Target (DOPA 4,5-dioxygenase from Synchytrium, possibly a single domain): MTLPYKKTDHGDLINPPRADGVERSPFYEKFPPPIRNMPQGNGFDFHVYFWQNNAKSVKSIIKLHDDFRREFPEIRVYMIHSKPVGPHTVGMFEINTFSPLETGVVFSWMVVNRGEHSVLIHPHTDDPVHEHSVLATWMGQPVPIDLEMLATFEELMKSGKSRPEIGEILAKRTEDLNASLDSLKL

Starting design (63-residue minibinder): MSEEEKLTEKEKEEVFKKIDERFSDPRDDVILYIIALQYYLNGGSFANFDIDNYSVGGEPIRW

Computed backbone of the complex, before any changes:
Amino acid sequence: MTLPYKKTDHGDLINPPRADGVERSPFYEKFPPPIRNMPQGNGFDFHVYFWQNNAKSVKSIIKLHDDFRREFPEIRVYMIHSKPVGPHTVGMFEINTFSPLETGVVFSWMVVNRGEHSVLIHPHTDDPVHEHSVLATWMGQPVPIDLEMLATFEELMKSGKSRPEIGEILAKRTEDLNASLDSLKL
Amino acid sequence: MSEEEKLTEKEKEEVFKKIDERFSDPRDDVILYIIALQYYLNGGSFANFDIDNYSVGGEPIRW
């Protein structure tokens, strides 16, 4: 069951050849389950955050976004969003990667180039709450993620409610929170 | 309902119709409905909402 520690004469661990006789893991070409692969869609999202109320941060993220687009014209990247969208609590832009190779090159490039911008790296599976928590990887300081919003979205999608009704419920969730904050007297 | 509220509701319905026509996956529709509604709640107008600011290659921005 447990692989033995077979070693060279110098004590270096020797890994056995693959049991299936194939030279390399299939995970060089495809993401491991349960991570999504084509044709279903991209396997990973990268969210690159900035502080939308800080002029230095805004200038920095614009430069980073431009640099990324110049380096990787073939990789899917979205516009910079200066207001929170979905579960994201600060401004960000998103990158989608569709293969282990794309994910690896974006990862290493971001390690060197992200500066002070935090990056959330999460897979696509069938469980968005786990994607943004248990399965999340962070570069830099983690940013708060609204996991409750994700959980509510998933519950509503299973509820049988119409798509417009689900949208209204989640939009009203924000409205109800603002009303609660407005009731606070300081 | 005021004339202003009727116009806003009509503009919202037009945005939702465009989303329905653009995307076939029901999850993508709901993602865009939420984004459009949040845009409005943050002081935007539905008439100015541009789906293309939130999608690439026929895919909406994701969470």
């Amino acid at each position: 069951m447990t692989l033995p520690y077979k070693k060279t004469d110098h004590g270096d661990l020797i890994n056995p050849p693959r049991a299936d006789g194939v030279e390399r893991s299939p995970f060089y070409e495809k993401f491991p389950p349960p991570i999504r692969n084509m044709p279903q869609g991209n396997g990973f999202d990268f969210h690159v955050y900035f502080w939308q109320n800080n002029a230095k941060s805004v200038k920095s993220i614009i430069k980073l976004h431009d640099d990324f687009r110049r380096e990787f014209p073939e990789i899917r990247v979205y516009m910079i969003h200066s207001k929170p969208v979905g579960p994201h609590t600060v401004g960000m832009f998103e990158i989608n990667t569709f293969s282990p190779l794309e994910t690896g090159v974006v990862f290493s490039w971001m390690v060197v180039n992200r500066g002070e911008h935090s990056v959330l790296i999460h897979p696509h599976t069938d469980d968005p709450v786990h994607e943004h928590s248990v399965l999340a990887t962070w570069m830099g300081q983690p940013v708060p993620i609204d996991l409750e919003m994700l959980a509510t979205f998933e519950e509503l999608m299973k509820s049988g409610k119409s798509r417009p009704e689900i949208g209204e419920i989640l939009a009203k969730r924000t409205e109800d929170l603002n009303a609660s904050l407005d009731s606070l007297k300081l | 309902m005021s004339e202003e509220e009727k116009l806003t509701e009509k503009e919202k319905e037009e945005v939702f119709k465009k989303i329905d026509e653009r995307f076939s996956d029901p999850r993508d529709d709901v993602i865009l409905y939420i984004i459009a509604l949040q845009y409005y709640l943050n002081g935007g107008s539905f008439a100015n909402f541009d789906i293309d600011n939130y999608s690439v290659g026929g895919e909406p921005i994701r969470w």

The site had two parts. The binder's second helix lay against a helical face of the target that included F153, M157, R163 and L170. The binder's C-terminal loop ran past target R76, Y78 and H81 and ended with W63 beside target H47, H122 and H132. All structures and effects on binding are a model's predictions, and none was measured. Each round was built on and compared with the reference, the best design up to that point.

## Round 1

I would call L37T, Q38L, V56P and I61R together a large predicted loss for binding. The variant could not be placed on the target with confidence. Binder L37 had packed against target G167, E168 and A171, and binder I61 against target Y78, H81 and E94. Making both more polar may have weakened that packing, although no substitution was tested separately.

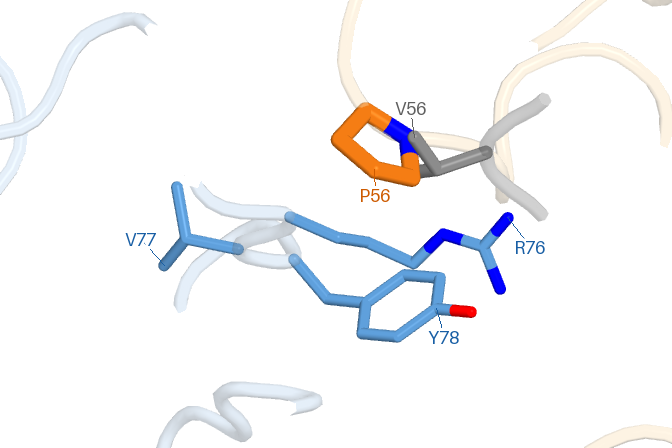
V56P near target R76, V77 and Y78, with the old side chain in gray, the new one in orange and target residues in blue. Throughout, dashed lines are the polar contacts of just the one model drawn; only those that persist from model to model count as bonds in the text.

## Round 2

Within the binder, V56S left the predicted affinity about the same. Like valine, serine at this loop position contacted target R76 and Y78, and it added a hydrogen bond to the backbone of target V77. That bond may have offset the smaller nonpolar surface. The substitution was not kept.

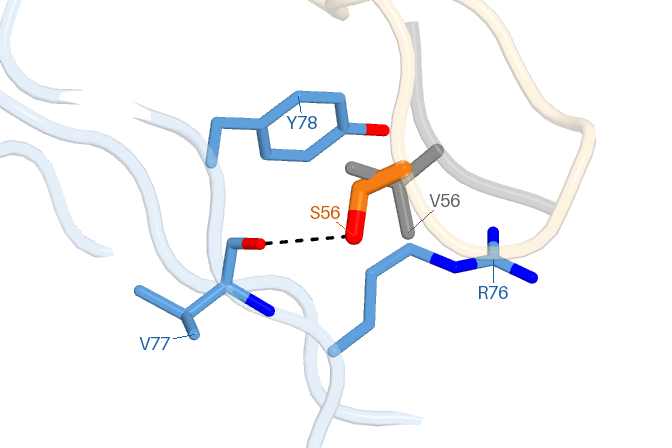
V56S beside target R76, V77 and Y78.

## Round 3

R27M, D29E, V30Y and V56E were predicted to make the binder much looser than the reference. No reliable complex emerged. Methionine could not reproduce the salt bridge from binder R27 to target E154, and tyrosine may have been too bulky for the space V30 occupied among target F153, M157, R163 and I166. Either could have contributed, as could the two glutamates.

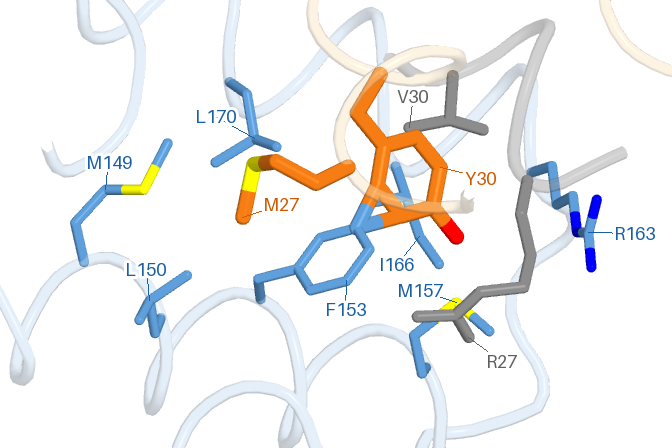
V30Y and R27M with target residues including F153, M157, R163 and I166.

## Round 4

I would class I34P as a large loss in modelled binding. Binder I34, in the middle of the second helix, had packed against target M149, F153 and L170, and the variant had no dependable pose. Proline offers less hydrophobic reach and lacks the amide hydrogen a helix needs, so it probably harmed both packing and backbone.

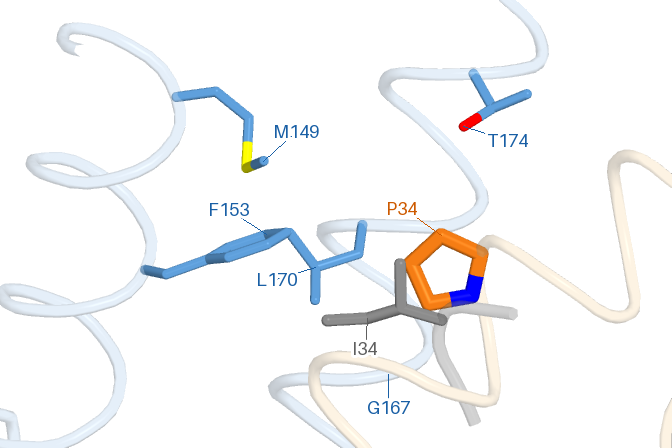
I34P with target M149, F153, G167, L170 and T174.

## Round 5

The Y54E substitution sharply decreased the computed affinity. The model no longer settled on a bound arrangement. Binder Y54 had packed against target H81, and glutamate has no ring to offer a histidine. That contact alone hardly explained so large an effect; the tyrosine may also have supported the shape of its own loop.

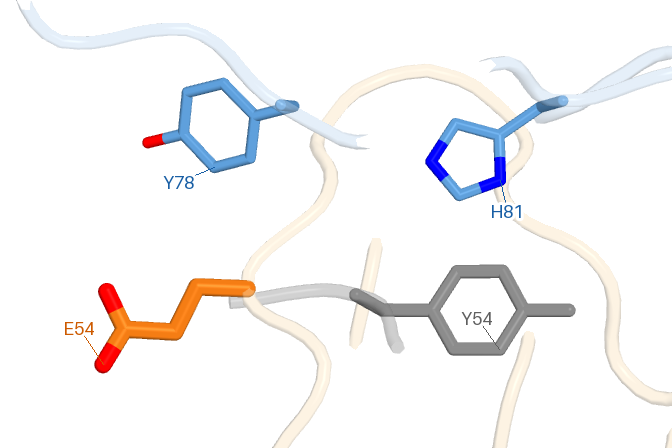
Y54E near target Y78 and H81, with the variant overlaid on the reference pose.

## Round 6

F16L, I34D, Q38N and L41A yielded a far looser binder in the prediction. Its position on the target was uncertain. Aspartate put a charge where binder I34 had met hydrophobic side chains, a plausible cause given round 4. However, binder F16 and L41, which had touched target P164 and A171 respectively, also became smaller, so the cause was not isolated.

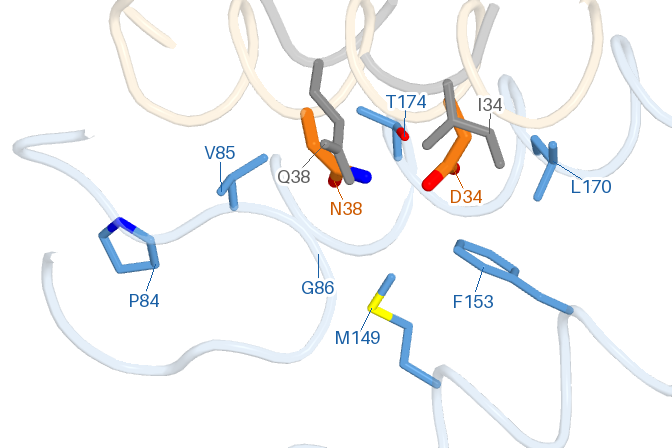
I34D and Q38N with target residues including V85, G86, M149, F153 and L170.

## Round 7

I would rate L37V, Q38H, N42D and S55M as a major predicted setback. No convincing pose was found. Binder Q38, N42 and S55 had only grazed the target, so their contacts explained little. Valine is shorter than leucine and less suited to a helix, and may have fallen short of target G167, E168 and A171.

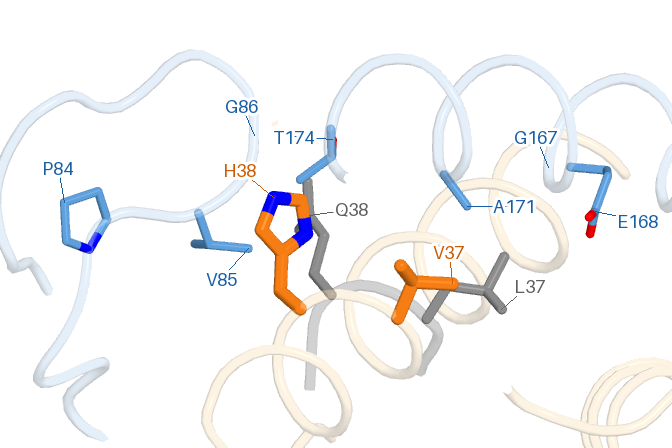
L37V and Q38H with target residues including V85, G86, G167 and A171.

## Round 8

Within the second helix, V30S greatly lowered the expected affinity. The variant lacked a trustworthy binding mode. Binder V30 had nestled among target F153, M157, R163 and I166, where a small hydroxyl group would poorly replace nonpolar packing. With V30Y in round 3, this suggested a preference for a compact hydrophobic residue, though only serine was tested alone.

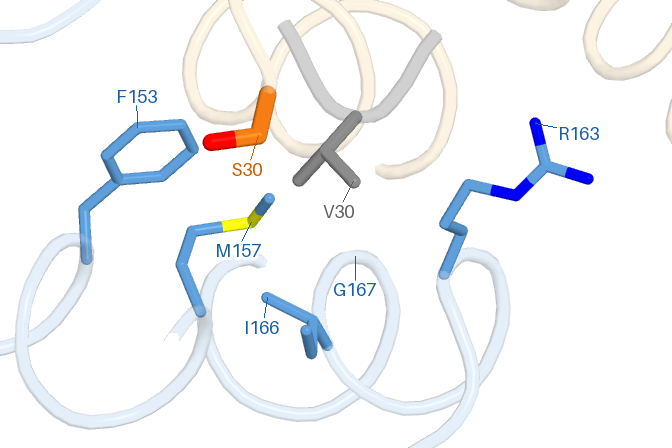
V30S near target F153, M157, R163 and I166, superimposed on the reference pose.

## Round 9

F16K, L41G, G57R and R62K were expected to loosen binding greatly relative to the reference. The complex could not be modelled reliably. Binder F16 and L41 lost their hydrophobic side chains, and glycine tends to destabilize helices. Binder R62 had packed on target H124 and made a backbone hydrogen bond to target E94; lysine retained the positive charge that lay near target R36. Individual effects remained unresolved.

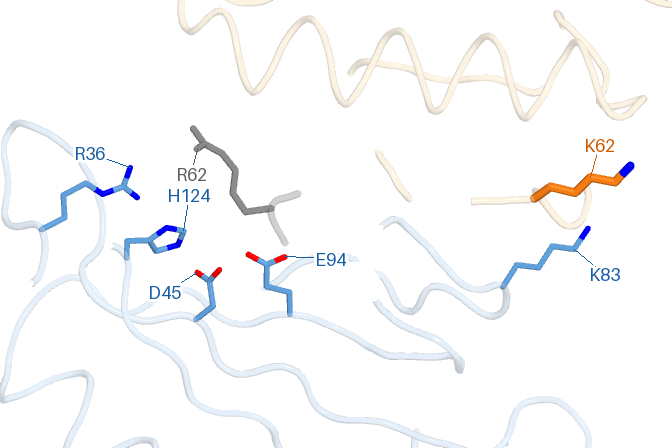
R62K near target R36, D45, E94 and H124, shown in the reference pose.

## Round 10

I would call W63F a large predicted gain for binding. The binder's terminal residue kept its backbone hydrogen bonds to target H47, H122 and H132 and added another to H88. The ring still packed on target G86, P87, M149 and L150, and exchanged V85 for F153. The smaller ring presumably let the terminus seat better among the histidines.

Contacts also shifted elsewhere. Binder F16 and Y33 moved from target P164 to G167, binder L37 gained target L170, and binder V30 lost target R163. This design became the reference.

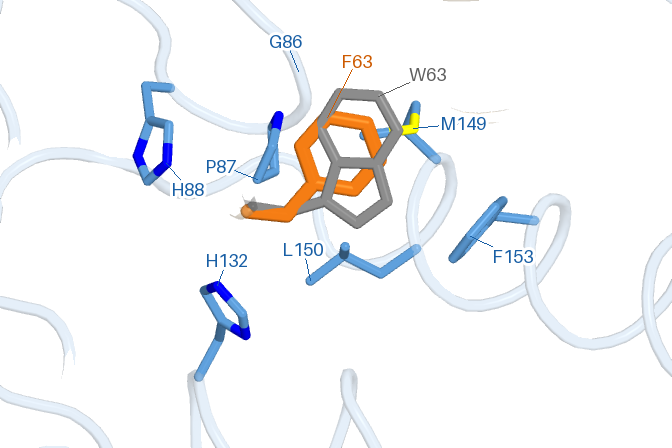
W63F with target G86, P87, H88, H132, M149, L150 and F153.

## Round 11

Added to the F63 design, E9A, I31L, L37R and V56I strongly decreased the predicted affinity. No well-defined pose remained. Binder L37 had been packing on target L170, A171 and T174, a largely nonpolar surface that probably suited arginine poorly. Removing binder E9 from near the like-charged target E175 did not rescue the combination.

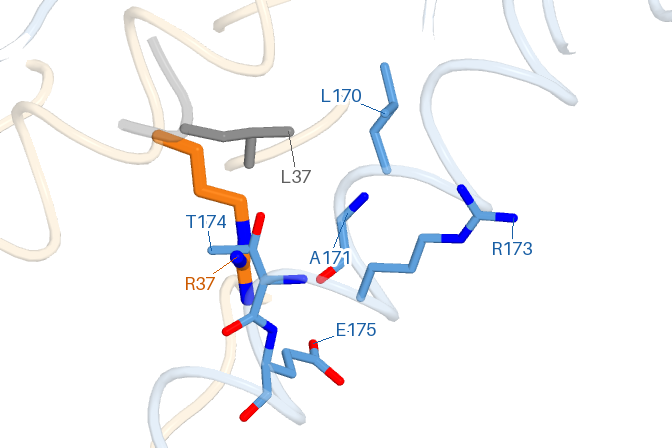
L37R near target L170, A171 and T174, with the variant mapped onto the reference pose.

## Round 12

Q38Y, I61K, R62Y and F63T made the modelled binder much looser than the reference. Its placement was unreliable. Threonine could in principle keep the backbone hydrogen bonds of binder F63, but not its aromatic packing. Binder Q38, which had been hydrogen-bonded to the backbone of target G86, and binder I61, which had packed on target Y78 and E94, also changed character, so the loss could not be assigned to position 63.

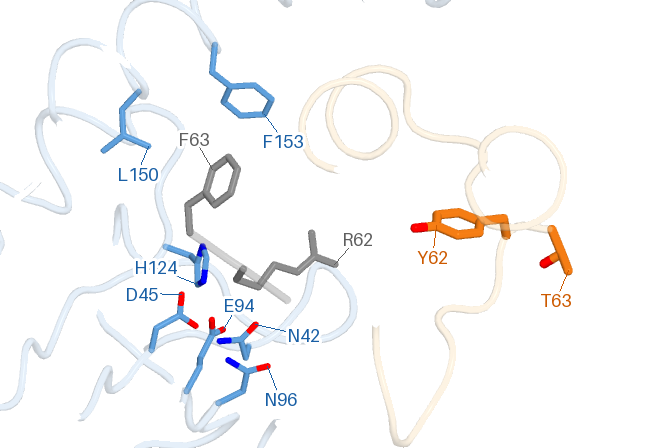
F63T and R62Y near target E94, H124, L150 and F153, overlaid on the reference pose.

## Round 13

I would count I31V, L37M, L41E and R62M as a large computed loss. The model gave no credible complex. Binder L41 had lain along target T174, L177 and N178, where glutamate may have been costly to bury. Valine also shortened the side chain with which binder I31 had reached target F153. Neither explanation was tested alone.

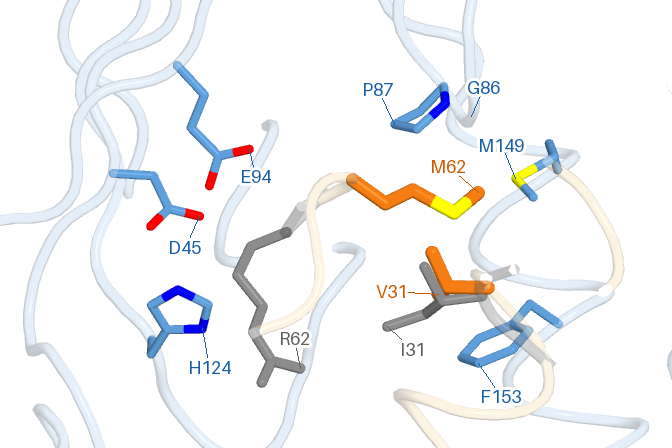
R62M and I31V with target residues including D45, E94, H124 and F153.

## Round 14

Within the binder, F16P, I35K, Q38E and R62E steeply reduced the expected affinity. The bound arrangement was again uncertain. Proline entered the first helix, and lysine replaced binder I35, which had packed on target V85. Reversing the charge of binder R62 might have relieved repulsion from target R36, but placed an acid near target E94. Any of these could have mattered.

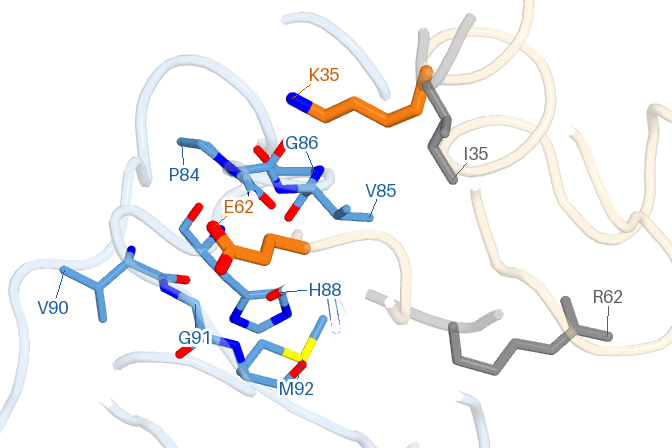
R62E and I35K with target residues including K83, V85 and G86, displayed in the reference pose.

## Round 15

K12R, F23V, D29T and N53E were predicted to make the binder tighter than the reference. Binder R12 kept the packing on target A171 and added a salt bridge to target E168. Binder V23 made a backbone hydrogen bond to target R163, which F23 had scarcely touched, while T29 replaced the D29 salt bridge to R163 with a hydrogen bond. Binder E53 still packed on target M79 and gained a backbone hydrogen bond to target H81.

The new polar contacts apparently outweighed some costs: binder Y33 lost target R163, binder I34 lost target M149, and binder E13 lay near the like-charged target E168. No single substitution could be credited, and all four were kept.

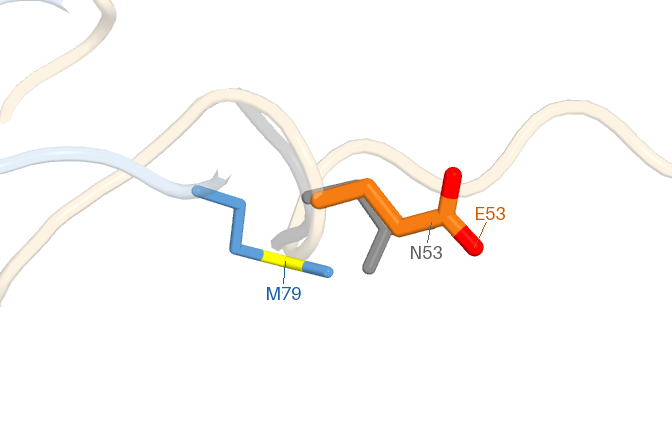
N53E beside target M79.

## Final design

The best design combined W63F with K12R, F23V, D29T and N53E. It had a confidently modelled interface and was predicted to bind far better than the starting design.

Final sequence: MSEEEKLTEKEREEVFKKIDERVSDPRDTVILYIIALQYYLNGGSFANFDIDEYSVGGEPIRF

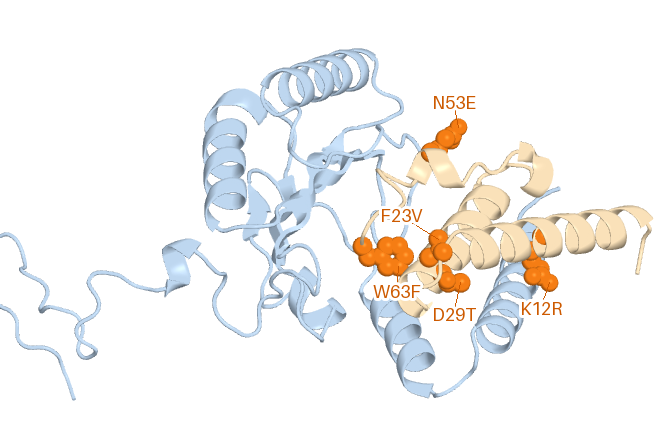
The final complex, with the target in pale blue, the binder in pale orange and side chains that differ from the start as orange spheres.

## What the predictions favored

The predictions favored phenylalanine over tryptophan at binder position 63, with its backbone bonded to the target's histidine cluster and its ring against target M149, L150 and F153. They also favored a compact hydrophobic residue at binder position 30 and isoleucine at 34, facing the surface around target F153, and retention of binder Y54 against target H81. Binder position 56 accepted either valine or serine.

Evidence elsewhere came only from combined substitutions. It was consistent with keeping hydrophobic side chains at binder positions 16, 31, 35, 37, 41 and 61, retaining binder Q38 and R62, and offering polar partners to target E168, R163 and H81 at the margins. The predictions argued against proline within the interface helix, small polar or charged residues on its hydrophobic face, and glutamate in place of binder Y54.